Side-chain changes in a minibinder against a DinB-like protein

The target was a DinB-like domain-containing protein from Bacillaceae.

Target sequence: MENKVLKQFEMTRTFLLMGSERIKEERADVIPAGFPNSLRWQLGHVYVSVEQLLFLQTGREANLPEGYSEMFSRGTSPKDWTTEPPTVDELNAHLSAQLGRVKETFQGQLEEEIAQPFKVGPFELTTIGEVVLFAIYHESEHNGCIKGLKNSIKGVN

Starting binder sequence: SEFDNMTPEEKAQFLRDAFYGGASPRQRLIQQALIQFQFNVEHLDLSPAEMVRLLREIARDYGVTLTREDAREYLKLMYGEENFSDSDDDQ

Predicted starting complex, target first:
């Protein structure tokens, strides 16, 4: 069971990175009609969300570069950024390194109970493995957002 | 506890500091509560009043007591003042 959960996380991140390696800087900040944010924001949001869910919520040390929480947390917008955001290449490097950190940190740990149950809607997550599954769900949702943004920016061919 | 001796403005500043990566053990607990709250808002279609109640509930789970006004001030910081009128909470 544990190997399948971390494998799903790896698959999800790998597909994100395969797509994001093709994002060019000149299109990274486009906010198409009907979208609340941009490709750059989406990449940063995935990175920050995993640091929050898997590292901070489990009492582990997060890697949150200065400014990332302010720029990429849920409820933020690229329209409100007051400092230079990271490049797409920097975000991809962080996302790639994070995969290794997740695998190394959480291998063998998925049955560990978290100190404070993580409640979301009618659900209560009580183990690290359940939080990892939620992080996979969340990232997969944003992979869909990224695909939608790319299609809107380039047009449908 | 700590919030019992703070003005609403001091509590709002304290919550902003916690959200951006506060250093104290207390601020880290508050950061965890705020993280949990944000993921709920992402997946639930909550009214402003429901957000205030939820933030207060989650904070309480982490040992933090927020008044309705404290929670509202934090939410105004995150989501804009136009979304959290003082009169809307009484309905």

All structures and outcomes here were computed from predictions of the binding interface, and none was measured.

1. Scoring Q36S suggested poorer binding than the starting design. In the binder's second helix, Gln36 had rested against target Phe118 and Lys119 and hydrogen-bonded to the Lys119 backbone. Serine kept only the Phe118 contact, probably being too short to reach the backbone of that strand. A new salt bridge between binder Glu42 and target Arg74 did not make up the difference, and the starting design remained the incumbent.

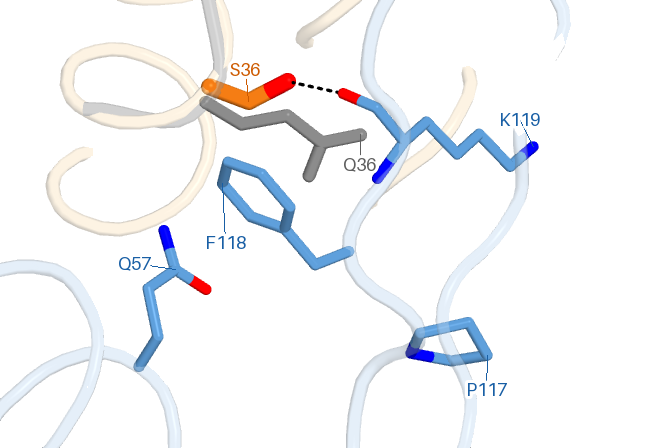
Q36S is shown with the old side chain in gray, the new one in orange, and target Gln57, Pro117, Phe118 and Lys119 in blue. Only one of the repeated predictions is pictured each time, with dashes for its possible hydrogen bonds; the text follows the consensus of the predictions, so the two can differ.

2. I35Q yielded a binder predicted to grip the target about as firmly as the incumbent. Ile35, also in the second helix, had lain against Gln52, Leu56 and Gln57 on a target helix. Glutamine retained only Gln52, which binder Phe39 now touched too. The wider hydrophobic contact of isoleucine therefore seemed dispensable here, but the change offered no clear gain and was not kept.

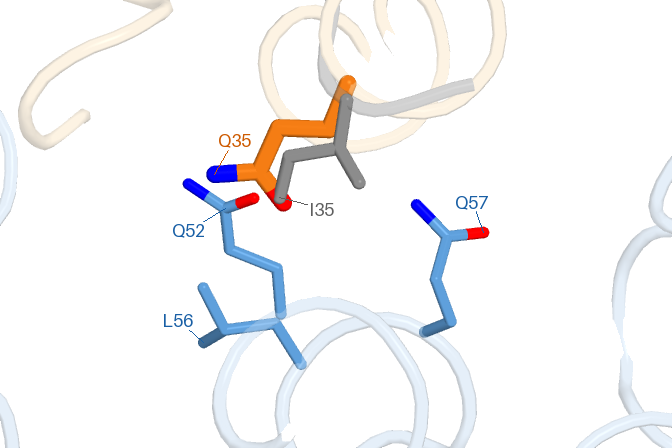
I35Q is shown beside target Gln52, Leu56 and Gln57.

3. With Q38D, predicted binding improved greatly relative to the incumbent. Gln38, in the binder's second helix, had leaned on Arg74 in a target loop and hydrogen-bonded to its backbone. Aspartate stayed against Arg74 but exchanged that bond for a salt bridge, and binder Val41 and Tyr79 also came into contact with the arginine. A short, negative side chain beside this positive residue, with closer packing around it, plausibly explained the gain. This design became the incumbent, carrying Asp38 forward.

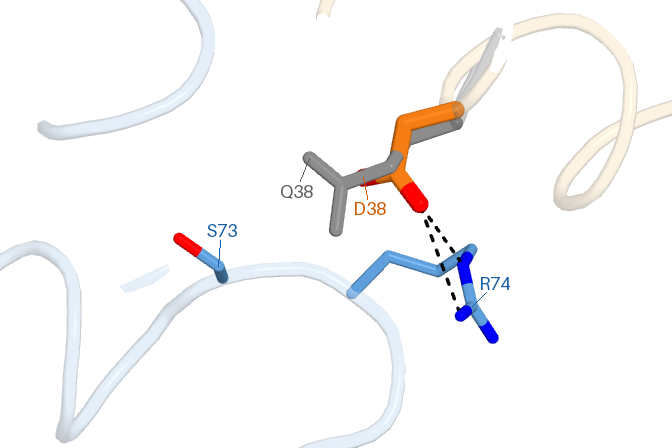
Q38D is shown beside target Ser73 and Arg74.

4. When it came to L29Y, I35A, Q36N and Y79K, predicted binding got much worse. On the binder's second helix, Tyr29 gained a hydrogen bond to target Gln116, Ala35 lost target Leu56 and Gln57, and Asn36 kept the bond to the target Lys119 backbone but no longer packed against that residue. In the fourth helix, Lys79 replaced a ring resting on target Arg74 with a nearby positive charge. Repulsion and thinner packing may both have contributed, and the incumbent stayed.

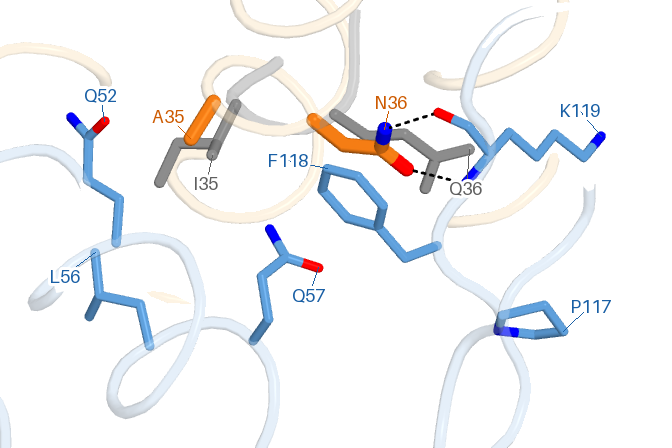
Q36N and I35A are shown with target Gln52, Leu56, Gln57, Phe118 and Lys119.

5. Scoring Y20L, R28W, Q36H and N40R suggested far poorer binding. The binder could not be placed reliably, so its new contacts were unknown. In the incumbent, first-helix Tyr20 had touched target Ser69 and Glu70, while Arg28 had no consistent partner. Binder Gln36 and Asn40 had both bonded to the target backbone at Lys119, and Asn40 also at Gly121. Replacing both amides with bulkier groups may have spoiled that fit. The changes were dropped.

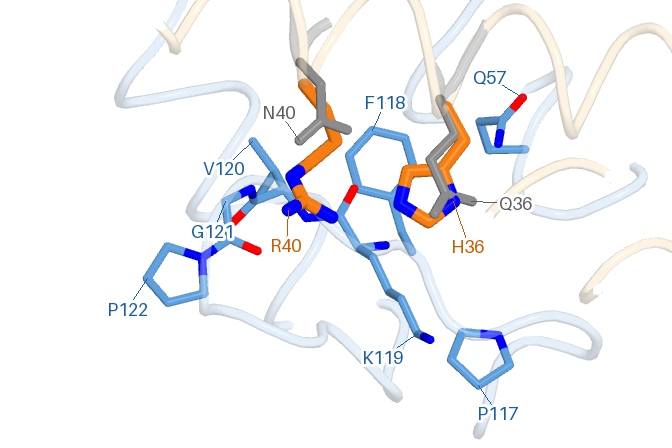
Q36H and N40R are shown laid onto the earlier design's pose, near target Gln57, Phe118, Lys119, Val120 and Gly121.

6. F39M yielded a binder expected to hold the target about as firmly as the incumbent. From the second helix, Phe39 had reached among target Ser49, Leu53, Phe118, Phe134 and His138. Methionine gave up Ser49 and His138 but kept the hydrophobic partners. A flexible nonpolar chain could apparently stand in for the aromatic ring, though without an advantage, so the incumbent kept Phe39.

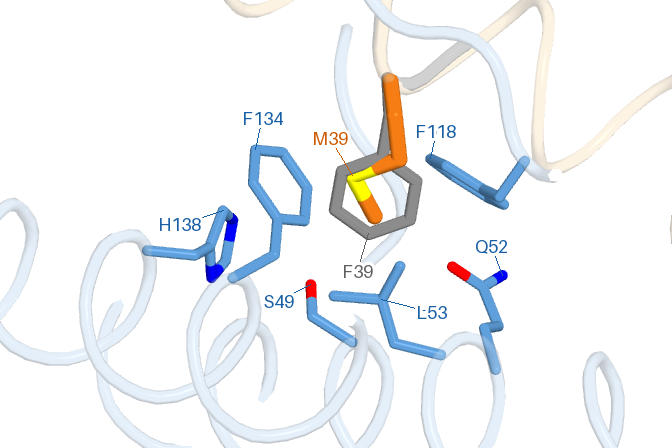
F39M is shown among target Ser49, Gln52, Leu53, Phe118, Phe134 and His138.

7. With F19W, D38S, F39M and Y62N, computed binding deteriorated sharply. Binder Trp19 preserved the first helix's contact with target Ser73, and Met39 sat as it had in design 6. Ser38 still touched target Arg74 but could not form a salt bridge, and Asn62, in the third helix, only grazed target Gln116, where tyrosine had packed. Since F39M alone had been neutral, the lost charge at 38 and the lost ring at 62 were likelier causes, though neither was isolated. The incumbent stood.

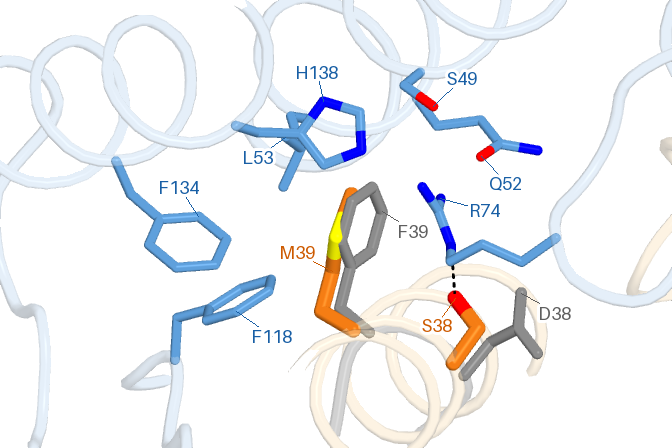
F39M and D38S are shown with target Leu53, Arg74, Phe118, Phe134 and His138.

8. As for R28K, Q36G, V41A and D61V, modelled binding got worse. Binder position 28 still had no stable partner. Gly36 lost the hydrogen bond to target Lys119, and third-helix Val61 lost aspartate's salt bridge to the same lysine. Ala41 traded packing on target Arg74 for a backbone hydrogen bond, and binder Asp38 lost its salt bridge. The result agreed with the cost of shortening Gln36 in design 1, although the other changes could have shared in it. None was retained.

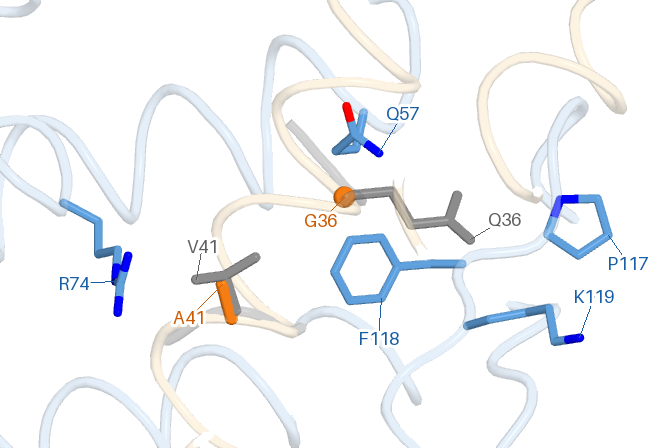
Q36G and V41A are shown with target Gln57, Arg74, Phe118 and Lys119.

9. Scoring Q31N, Q32W, H43N and Y62S pointed to much poorer binding, and no trustworthy pose emerged. In the incumbent's second helix, Gln31 had only brushed the target, but Gln32 had hydrogen-bonded to the target Leu56 backbone. Binder His43 had met target Phe134, Tyr137 and His138 and bonded to Glu141. A bulky tryptophan may have fitted poorly at 32, while the smaller residues at 43 and 62 offered less surface for packing. The incumbent was unchanged.

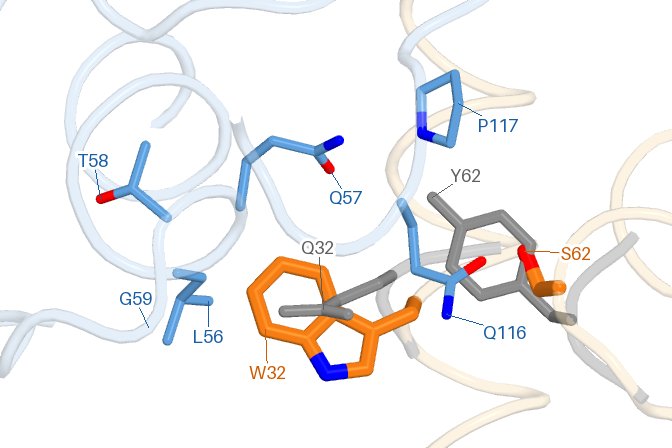
Q32W and Y62S are shown with target Leu56, Gln57, Gln116 and Pro117.

10. I35M, L44F, E57R and Y62I yielded a binder predicted to grip far less firmly. Met35 kept target Gln52 and Leu56 but lost Gln57. Phe44, in a binder loop, added target Val120 to the existing Gly121 contact, and binder position 57, in the third helix, remained without a steady partner. Ile62 scarcely reached target Gln116, while binder Val41 and Tyr79 stopped packing against target Arg74. These modest losses did not clearly explain so large a drop. The design was set aside.

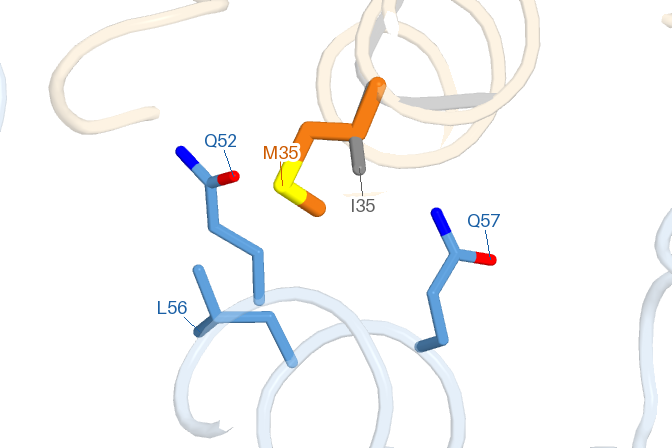
I35M is shown beside target Gln52, Leu56 and Gln57.

11. With Y20F, R28S, F39Y and N40R, predicted binding deteriorated greatly, and the binder shifted on the target. Phe20 kept target Glu70 but lost Ser69, and Ser28 merely skimmed target Leu56. Tyr39 lost target Ser49 and His138 and reached Arg74 instead. Arg40 still bonded to the target backbone but brought a positive charge close to Lys119, while binder Gln32 and Ile35 lost their hold on target Leu56. Charge repulsion or the added hydroxyl at 39 may have driven the shift. The incumbent remained.

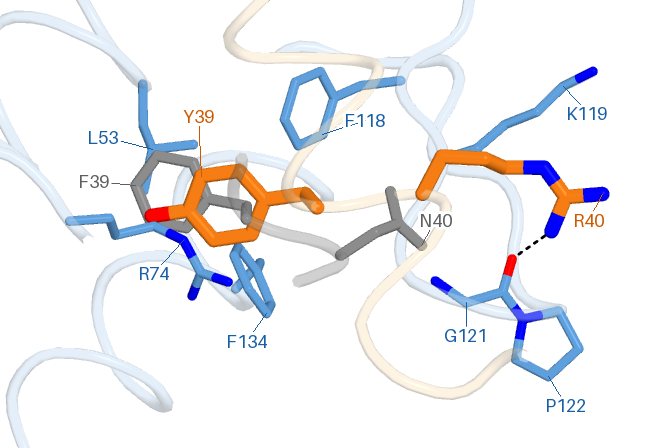
F39Y and N40R are shown with target Leu53, Arg74, Phe118, Lys119, Gly121 and Phe134.

12. When it came to L29A, F39V, E42S and L44T, computed binding got far worse, and the binder's placement was uncertain. Leu29 had been marginal, and Leu44 had rested on target Gly121. The likelier losses were Phe39, whose pocket a short, branched valine might not fill, and second-helix Glu42, which had hydrogen-bonded to target His45, His138 and His142. Serine has neither the reach nor the charge of glutamate. These changes were discarded.

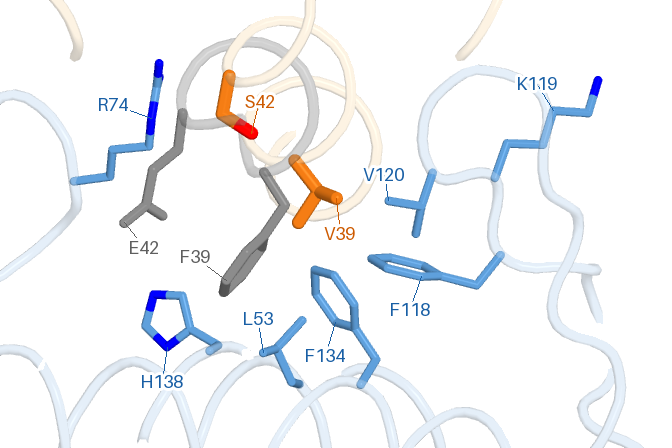
F39V and E42S are shown with target Leu53, Arg74, Phe118, Phe134 and His138.

13. Scoring Y20F, R28A, Q32E and Q36D suggested much weaker binding, again without a dependable pose. Binder Gln32 and Gln36 had bonded to the target backbone at Leu56 and Lys119, respectively. An amide can donate a hydrogen bond to a backbone carbonyl, whereas a carboxylate cannot, which offered one possible explanation. The incumbent was kept.

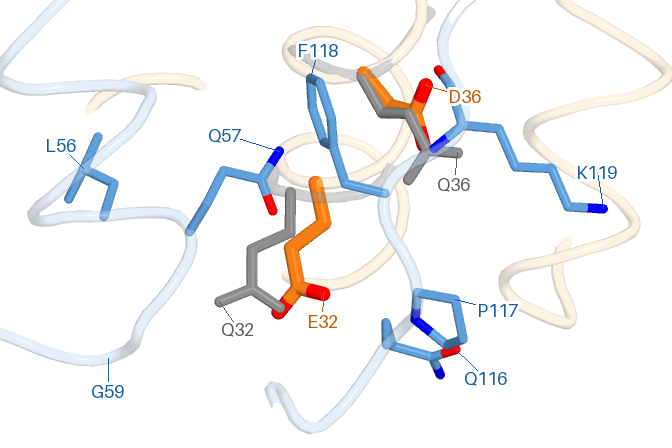
Q36D and Q32E are shown with target Leu56, Gln57, Phe118 and Lys119.

14. R28K, Q31E, Q32E and V41L yielded a binder expected to grip less firmly than the incumbent. Lys28 and Glu31 remained peripheral, and Leu41 lay against target Arg74 as valine had. Glu32 kept its contacts with target Gln57 but lost the hydrogen bond to the Leu56 backbone. This was the clearest difference, and it fitted a need for a donor at 32 without proving one. The changes were not carried forward.

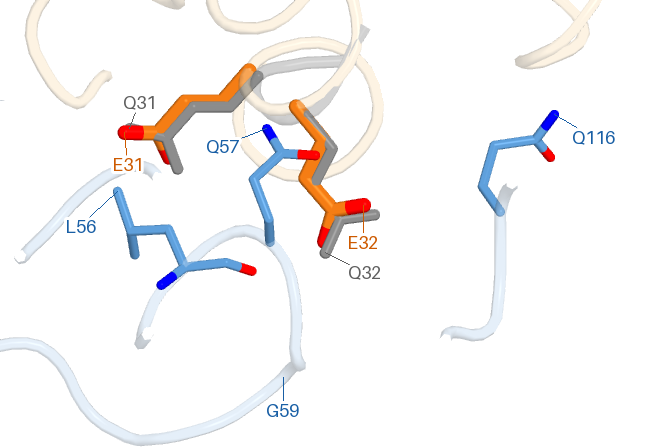
Q32E and Q31E are shown with target Leu56, Gln57, Gly59 and Gln116.

15. With F19L, L29I, F39H and H43S, predicted binding improved. His39 kept target Leu53, Phe134 and His138, lost Ser49 and Phe118, and added a hydrogen bond to Gln52. Leu19 let go of target Ser73, Ile29 had no lasting contact, and Ser43 gave up histidine's packing and its bond to target Glu141. Binder Asp38 also lost its salt bridge to target Arg74, and Val41 its packing there. A polar ring at 39 may have suited the partly polar pocket, but no change was isolated, and the contacts did not fully explain the gain. This design became the incumbent.

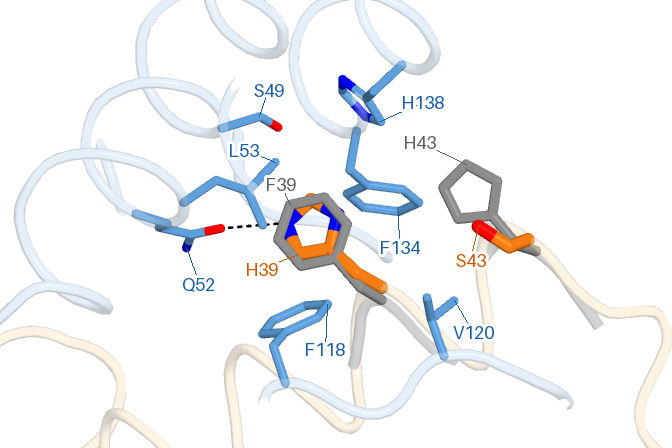
F39H and H43S are shown with target Gln52, Leu53, Val120, Phe134 and His138.

Design 15 was the best overall, combining Q38D with F19L, L29I, F39H and H43S. Its interface was modelled with confidence, and its predicted binding was far better than that of the starting design.

Final binder sequence: SEFDNMTPEEKAQFLRDALYGGASPRQRIIQQALIQFDHNVESLDLSPAEMVRLLREIARDYGVTLTREDAREYLKLMYGEENFSDSDDDQ

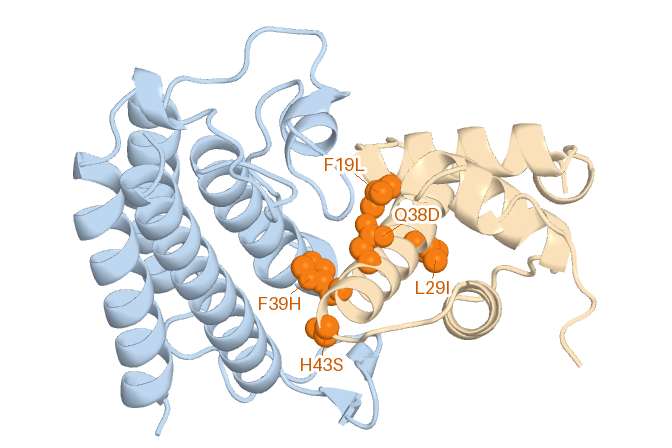
The final complex is shown with the target in pale blue, the binder in pale orange, and side chains that differ from the start as orange spheres.

The predictions favored an interface carried by the binder's second helix. The clearest preference was for aspartate at 38, beside target Arg74, even though its salt bridge did not persist in the best design. Position 39 suited a side chain that could reach target Leu53 and Phe134: phenylalanine and methionine were comparable, and histidine appeared in the best design. Amides at 32, 36 and 40 bonded to the target backbone, with only Gln36 tested alone, and binder Glu42 engaged the target's histidines. Position 35 accepted isoleucine or glutamine. Around this core, the best design retained binder Tyr20, Asp61 and Tyr62 against target Glu70, Lys119 and Gln116, respectively, and did without Phe19 and His43.

The predictions argued against shortening binder Gln36. Less certainly, because the evidence came from combined changes, they also disfavored positive charges at 40 or 79 near target Lys119 or Arg74, acids in place of the amides at 32 and 36, small residues at 39 and 42, and the replacement of Tyr62.